# Mutating a minibinder against a Crp/Fnr family regulator

The target was a Crp/Fnr family transcriptional regulator from Zhongshania.

Target sequence: MIDLLQHGSPSLIDLISDELWRQLQAIGTVERYQDGQMIHLRGDEKPGITVVLDGRVMIGLQGSEGTFLTSSVMGRGQCFGEFTLFAGLPRTHDISAIGETQVLQIKGKPFLALFNAEPSLSHALLTINVYRTHGLLEFLDDLRRLSLPVHVAKFLLSMSESASNKKEIQCNQEVLAFNFGVSRISIGKALKKLEATGLIEVGYGKIAITDHPQLRRWVEQRCPVSALRASRVNSTSQ

Starting binder sequence: SREEEKPEDLRQFFAVLAASGSGRSVSEIGDAELPPEAIVEAFRKLDPERQRFYARELIELGADLRS

The predicted pose of the binder on its target:
């Protein structure tokens, strides 16, 4: 699964005490969804925080042909919707259930009251958003620094490692093109270059990594450091 | 605000946060790597008022970066 928005981010439930979690449950409402059912639409004026209780959700945008262009997948304990409360935005993405899914929906005013009263909640939200925003910033840096084949390889490796080194990645080339902001033709060419190395095999709707240690080494040799660095105050490029 | 300024504003925010929590100046952090674990650890050392302030500011900056 592709996860550009929550690269390495922890779950809200794991970051807070059992007591605070009970308080969140008390101010929220449990909602249940069937596979493929939409939980939110982009543009919904529903300020609040949503926490996944069971199952998973796809976060992204619906395509023009009824396809879902997935930016990220969230599972149990993970949350979203913070932009509606702190940036004054409507819901930014379409959200669809993967399998039978339960969520906790917490309305904005009750959430903000608890956020202002409980310092550990601000710590939890900051922690989550450091990981998410740091990951996005690294991805944007990589777009400038890496060739498309190298960046796609790094992305596939990250997805595989997030899934306990799963060799087969369920991945649609249209979804890759969407997330990288390039044409499907460009993605196809990048995957062809990677396939020529013998390190991946491209199938219908999936990509197999033939040798994880070699793919990791191949990426590391071509992307030696992608860690975020402190301010470039002494850099004058504008 | 130019598009190049949004990523740099966010790098500066992370550098300021790390400096505040570690007792180092922003210039001492200069060219150092800022892994997310280090940023979170620096944040943990702040008083609650600052934690709320930085949580809100980070979420706003993250929303701007995604726009």
């Amino acid at each position: 699964m592709i996860d550009l928005l929550q690269h390495g981010s922890p779950s809200l439930i794991d970051l807070i005490s059992d007591e605070l979690w009970r308080q969140l449950q008390a101010i929220g409402t449990v909602e249940r969804y069937q596979d493929g059912q939409m939980i939110h639409l982009r543009g919904d004026e529903k300020p609040g925080i949503t926490v996944v209780l069971d199952g998973r959700v796809m976060i992204g945008l619906q395509g023009s042909e009824g396809t879902f262009l997935t930016s990220s997948v969230m599972g149990r304990g993970q949350c979203f919707g913070e932009f509606t409360l702190f940036a004054g935005l409507p819901r930014t993405h379409d959200i669809s259930a993967i399998g039978e899914t339960q969520v906790l929906q917490i309305k904005g005013k009750p959430f903000l009251a608890l956020f202002n009263a409980e310092p550990s909640l601000s710590h939890a939200l900051l922690t989550i958003n450091v990981y998410r925003t740091h990951g996005l910033l690294e991805f944007l840096d990589d777009l400038r620094r890496l060739s498309l084949p190298v960046h796609v390889a790094k992305f596939l490796l990250s997805m595989s490692e997030s899934a306990s080194n799963k060799k087969e990645i369920q991945c649609n080339q249209e979804v890759l093109a969407f997330n990288f902001g390039v044409s499907r033709i460009s993605i196809g060419k990048a995957l062809k270059k990677l396939e020529a190395t013998g390190l991946i095999e491209v199938g219908y709707g999936k990509i197999a990594i033939t040798d994880h240690p070699q793919l990791r080494r191949w990426v590391e040799q071509r992307c030696p450091v992608s860690a975020l660095r402190a301010s470039r105050v002494n850099s004058t490029s504008q | 605000s130019r598009e190049e300024e949004k990523p740099e504003d966010l790098r500066q925010f992370f550098a300021v946060l790390a400096a505040s929590g570690s007792g180092r100046s922003v210039s001492e952090i200069g060219d150092a790597e800022l892994p997310p674990e280090a940023i979170v650890e620096a944040f943990r050392k702040l008083d609650p008022e600052r934690q709320r302030f930085y949580a809100r500011e980070l979420i706003e900056l993250g929303a701007d970066l995604r726009s």

All structures and binding effects described here came from computation rather than experiment.

## Contacts across the binder's helices and loop

The first mutant, Leu10Phe + Glu37Ala + Arg52Gln, was compared with the starting binder, which served as the reference until a mutant surpassed it. Leu10, in helix 1, had packed against the target's Thr133 and Leu137. Glu37, in helix 2, had grazed target Tyr131, and Arg52, in helix 3, had rested on target Phe115, Asn116 and Ser122. Computed binding went down sharply, and the mutant was discarded. It could not be placed reliably on the target, leaving no way to tell which mutation was responsible.

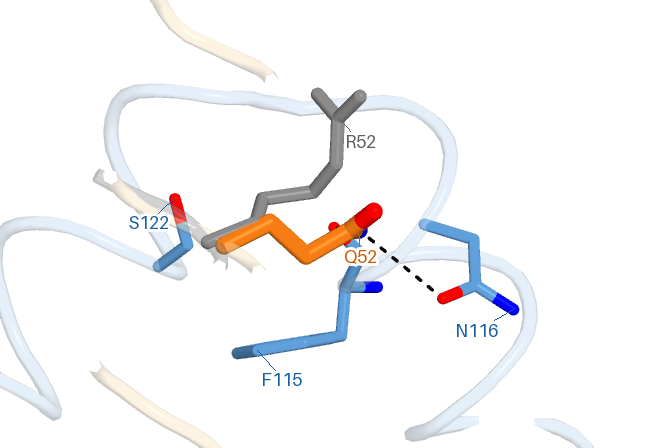
Binder mutation Arg52Gln beside Phe115, Asn116 and Ser122, with the old side chain in gray, the new one in orange and target residues in blue. Dashes in these pictures mark polar contacts in a single prediction; the text counts only contacts that most of the models share.

In Glu8Val + Glu33Asp + Arg44Ala, Glu8 of helix 1 had only brushed the target's Arg232. The loop residue Glu33 had touched target Ala227 and formed a salt bridge with Arg229, while Arg44 of helix 2 had leaned on target His123. This mutant underperformed in silico and was set aside. Val8 and Asp33 found no stable partners, Ala44 scarcely reached the histidine, and binder residues 31 and 32 lost backbone hydrogen bonds. Any of these losses could have contributed.

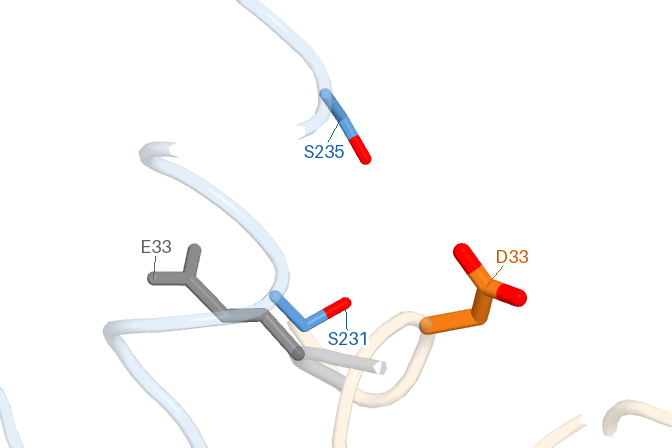
Binder mutation Glu33Asp in an overlay of the two binders, with target Ser231 and Ser235.

## Helix 2 and the surface around target His123

Val40Ile + Arg44Glu altered a valine that lay against the target's Thr127, Val130 and Tyr131, together with the arginine on target His123. The pair was predicted to boost binding and became the reference. Ile40 covered the same patch with a larger hydrophobic side chain, and Glu44 added a hydrogen bond to His123. A carboxylate can accept a hydrogen bond from a histidine ring, which offered one plausible explanation, although the two mutations were not separated.

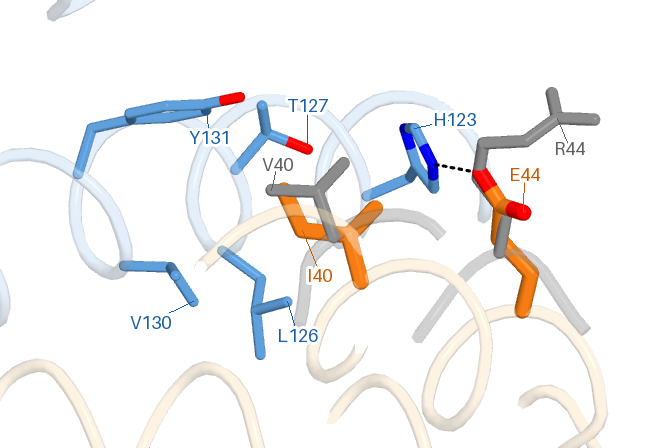
Binder mutations Val40Ile + Arg44Glu with target His123, Leu126, Thr127, Val130 and Tyr131.

Phe43His exchanged a ring that had packed on the target's Ser122, His123 and Leu126. Computed binding went up, and His43 was carried forward in the new reference. The histidine still lay against His123 and Leu126 and now made a hydrogen bond to His123, while the one from binder Glu44 disappeared. This partly polar site probably suited a ring that could both pack and hydrogen-bond.

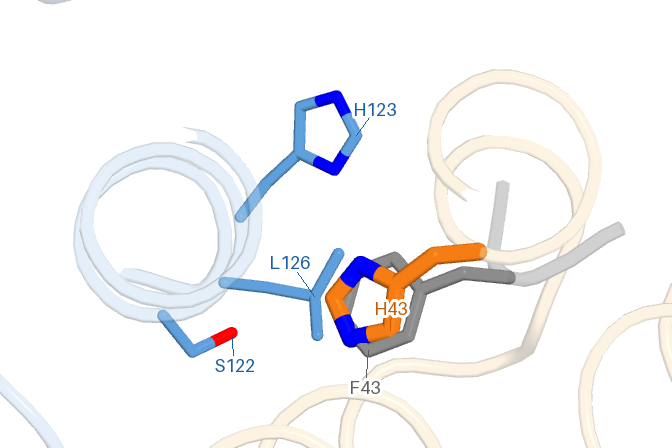
Binder mutation Phe43His with target Ser122, His123 and Leu126.

## The facing surfaces of helices 2 and 3

Ala55Thr enlarged a helix 3 residue that sat against the target's Phe115 and Ser122. Computed binding stayed about level, so the reference kept alanine. Threonine reached further, to target Leu125 and Leu126, and hydrogen-bonded to the backbone of Ser122. Its poorer fit to helical geometry may have offset these additions, but the contacts alone did not explain the result.

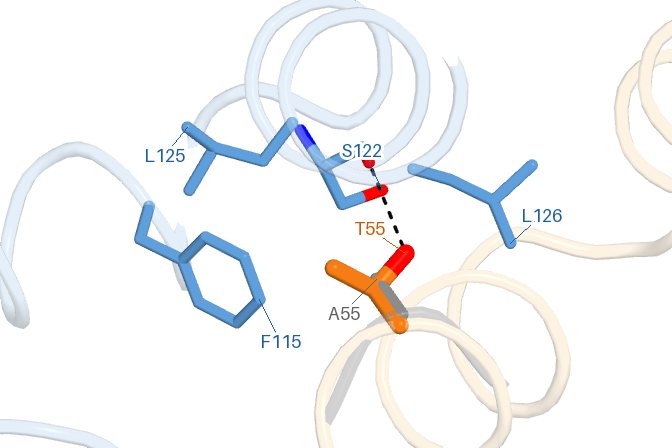
Binder mutation Ala55Thr with target Phe115, Ser122, Leu125 and Leu126.

Ile39Leu + Ala55Leu changed the same alanine along with a helix 2 isoleucine that touched the target's Val130. The mutant matched the reference in silico and was not adopted. Leu39 preserved its contact, and Leu55 extended to target Leu125 and Leu126. However, binder Arg52 and Arg56 lost contacts around target Phe115 and Asn116, so the extra bulk may simply have traded one set of interactions for another.

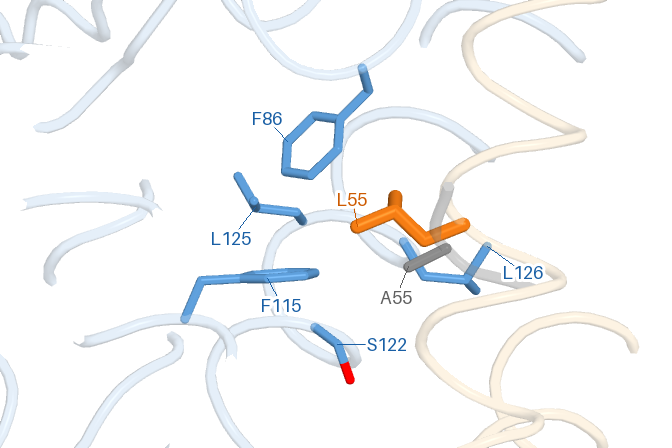
Binder mutation Ala55Leu with target Phe86, Phe115, Ser122, Leu125 and Leu126.

Glu44Asp + Leu65Phe shortened the glutamate on the target's His123 and enlarged a helix 3 leucine nestled among target Leu136, Leu137 and Leu140. The combination was predicted to diminish binding greatly and was dropped. No dependable bound structure emerged. A rigid ring might have crowded the leucine patch, or aspartate might have served helix 2 poorly, but neither idea was tested alone.

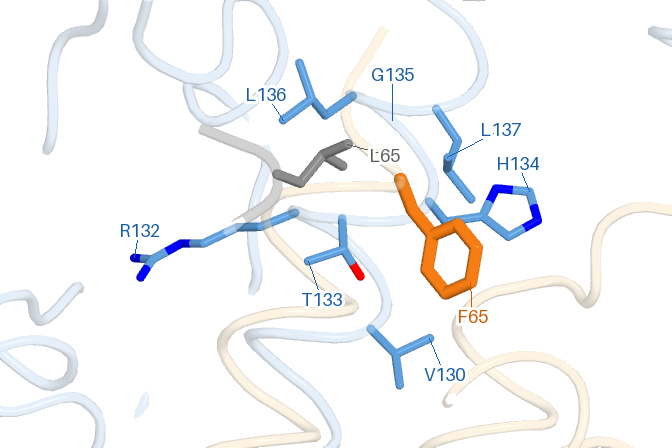
Binder mutation Leu65Phe, superposed on the reference, with target residues including Thr133, Leu136 and Leu137.

Ile40Asn put an amide in place of the hydrocarbon covering the target's Thr127, Val130 and Tyr131. Computed binding went down steeply, and isoleucine stayed. The mutant had no convincing position on the target. Since this was the only mutation, it suggested that the patch needed a hydrophobic partner: burying an amide is costly unless its hydrogen bonds are satisfied.

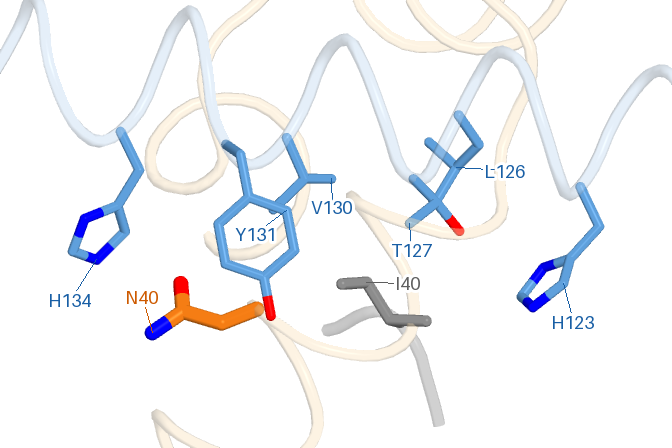
Binder mutation Ile40Asn, superposed on the reference, with target residues including Thr127, Val130 and Tyr131.

In Pro36Val + Ala55Val, the helix 2 proline had rested on the target's Tyr131 and His134, and the alanine on target Phe115 and Ser122. The mutant underperformed the reference in silico and went no further. The valines kept those contacts, with Val36 adding target Val130 and Val55 adding target Leu126, while binder Arg56 lost its hold on target Phe115 and Asn116. Arg56 had also let go in the neutral Leu55 mutant, so that loss was an incomplete explanation. Removing a proline that helped shape the start of helix 2 was another possible cause.

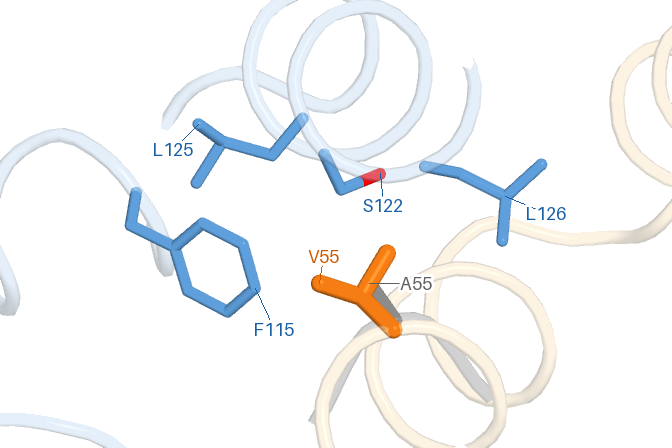
Binder mutation Ala55Val with target Phe115, Ser122, Leu125 and Leu126.

Ile40Val + Arg66Leu restored the original valine opposite the target's Thr127, Val130 and Tyr131, and replaced a helix 3 arginine lying on target Phe83 and Leu136. Computed binding hardly moved, and the reference stood. Val40 no longer packed on Tyr131, and binder Glu37 lost a hydrogen bond to that tyrosine. Leu66 retained the arginine's partners, suggesting that the hydrocarbon part of the side chain mattered more than its charge, though opposing effects of the two mutations could have cancelled.

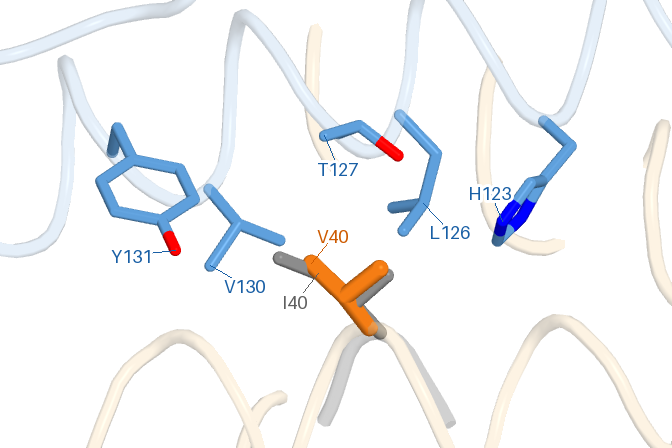
Binder mutation Ile40Val with target His123, Leu126, Thr127, Val130 and Tyr131.

## Helix 1, the loop and helix 3

Arg11Asn replaced a helix 1 residue that packed on the target's Leu137 and formed a salt bridge with target Asp141. The mutation was predicted to leave binding essentially unchanged and was not retained. Asn11 lost the bridge and only skimmed Leu137, while binder Pro7 came into contact with that leucine. The bridge apparently added little, as often happens when charges are also well solvated by water.

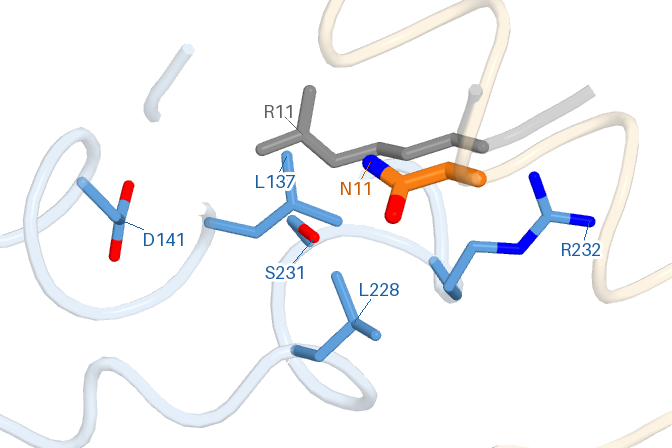
Binder mutation Arg11Asn with target residues including Leu137 and Asp141.

Glu33Asp + Pro35Gly + Arg56Ala combined loop and helix 3 mutations. Glu33 by now had no persistent target contact, and Pro35 just grazed the target's His134. Arg56 had packed on target Phe86 and Phe115 and hydrogen-bonded to Asn116. This mutant outperformed the reference in silico and replaced it, carrying all three mutations forward.

Asp33 and Gly35 remained as detached as their predecessors, and Ala56 touched only Phe86. Elsewhere in the binder, Pro7 gained contact with target Leu137 as Arg11 lost it, and Ala55 reached target Leu126. A more flexible loop or a smaller residue at 56 may have let the helices settle better, but no single mutation could be credited.

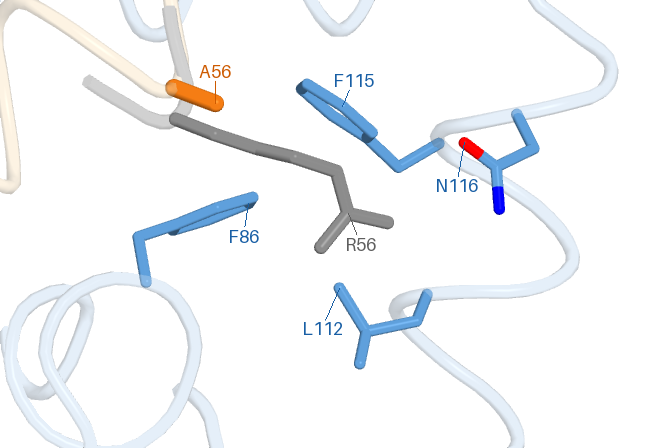
Binder mutation Arg56Ala with target Phe86, Leu112, Phe115 and Asn116.

Ile29Leu swapped a loop residue that made only glancing contact with the target's Gln238. Computed binding held steady, and Ile29 was kept. Leucine had no lasting target contact, consistent with a position on the fringe of the interface.

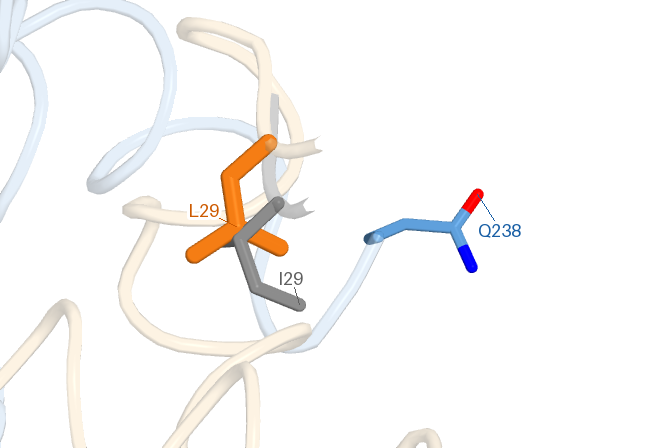
Binder mutation Ile29Leu with target Gln238.

Phe14Asp introduced a charge where a helix 1 ring had packed against the target's Thr133 and His134. It was predicted to diminish binding severely and was rejected. Asp14 made no stable contact, the binder shifted, and its Pro7 and Leu10 came away from the target as well. The ring probably anchored helix 1 through a broad nonpolar surface that a short carboxylate could not supply.

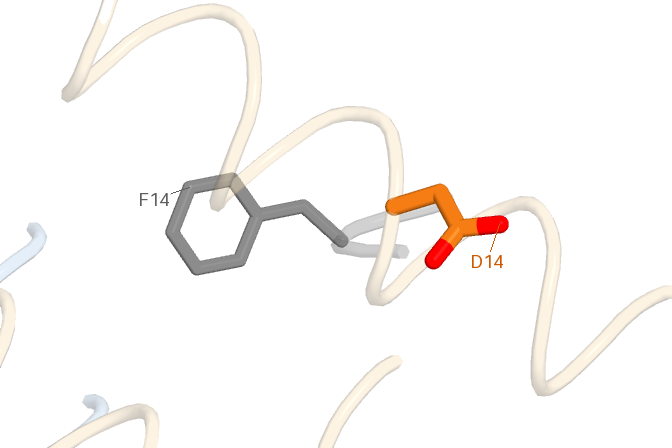
Binder mutation Phe14Asp in an overlay of the two binders.

In Glu28Trp + Ala63Val + Arg66Ala, the loop glutamate had no regular partner on the target. In helix 3, Ala63 had touched target Phe83, and Arg66 had lain on target Phe83 and Leu136. The mutant underperformed by a wide margin in silico, leaving the reference in place. Trp28 found no partner, and the binder moved: Val63 now met target Thr133, while Ala66 barely reached target Ile59 and His93. Binder Leu65 left target Leu136 and Leu140, and binder Leu10 left target Thr133. Added bulk at 63 or lost reach at 66 might have unseated the end of helix 3, though the causes could not be separated.

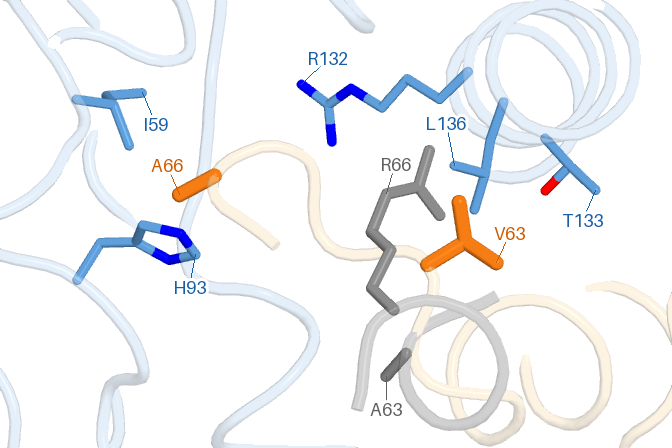
Binder mutations Ala63Val + Arg66Ala in an overlay of the two binders, with target Ile59, His93, Arg132, Thr133 and Leu136.

Arg11Ser shortened the helix 1 arginine, whose remaining interaction was its salt bridge to the target's Asp141. Computed binding was about the same, so the reference kept arginine. Ser11 only brushed target Ser231 and Val233. Like the asparagine mutant, this one indicated that the bridge was dispensable.

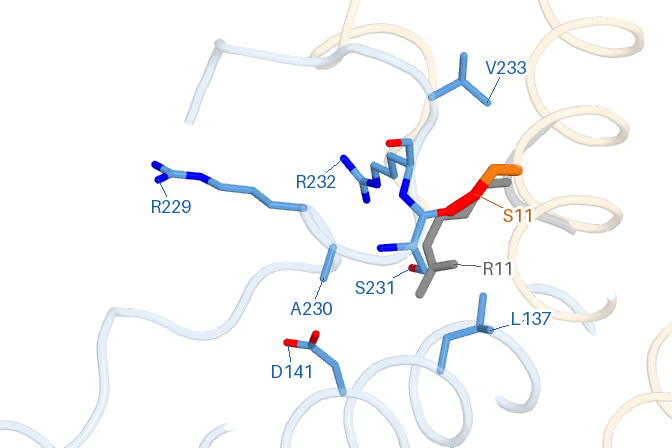
Binder mutation Arg11Ser with target residues including Asp141, Ser231 and Val233.

## The assembled interface

The best design overall carried Glu33Asp + Pro35Gly + Val40Ile + Phe43His + Arg44Glu + Arg56Ala. It far outperformed the starting binder in silico, and its interface was modelled with confidence.

Final binder sequence: SREEEKPEDLRQFFAVLAASGSGRSVSEIGDADLGPEAIIEAHEKLDPERQRFYAAELIELGADLRS

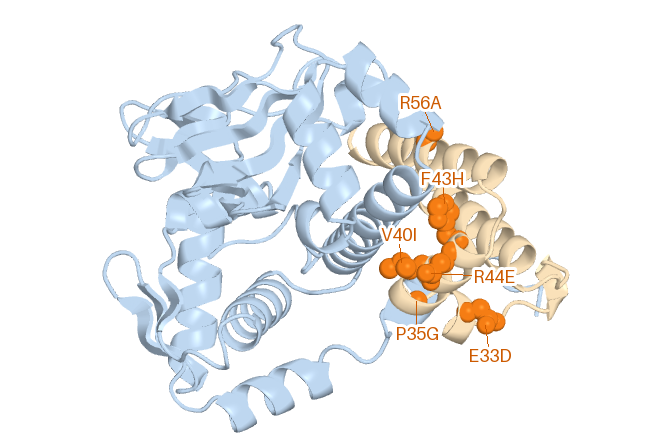
The final complex, with the target in pale blue, the binder in pale orange and side chains that differ from the start as orange spheres.

The predictions favored hydrophobic cover along the target helix running from His123 to Leu140. The clearest requirements were at binder position 14, where phenylalanine lay on target Thr133 and His134, and position 40, where isoleucine or valine lay on target Thr127 and Val130. Binder Leu10, Pro36, Ile39, Leu58, Ile59 and Leu65 extended this surface, with Ile59 also reaching target Phe83 and Phe86, although none was tested alone. Beside target His123, the predictions preferred a hydrogen-bonding histidine at binder position 43, and Glu44 and Ala56 each arrived in a favorable combination.

Binder positions 11 and 29 tolerated the mutations tried, and enlarging Ala55 brought more contact without better computed binding. A long side chain at 66, arginine or leucine, maintained packing on target Phe83 and Leu136. The predictions argued most firmly against short polar or charged residues at 14 and 40. Less certainly, because the mutations came in groups, they discouraged replacing Pro36, adding bulk at 10, 63 or 65, and shortening residues 44, 52 or 66 to the smaller side chains used in the underperforming mutants.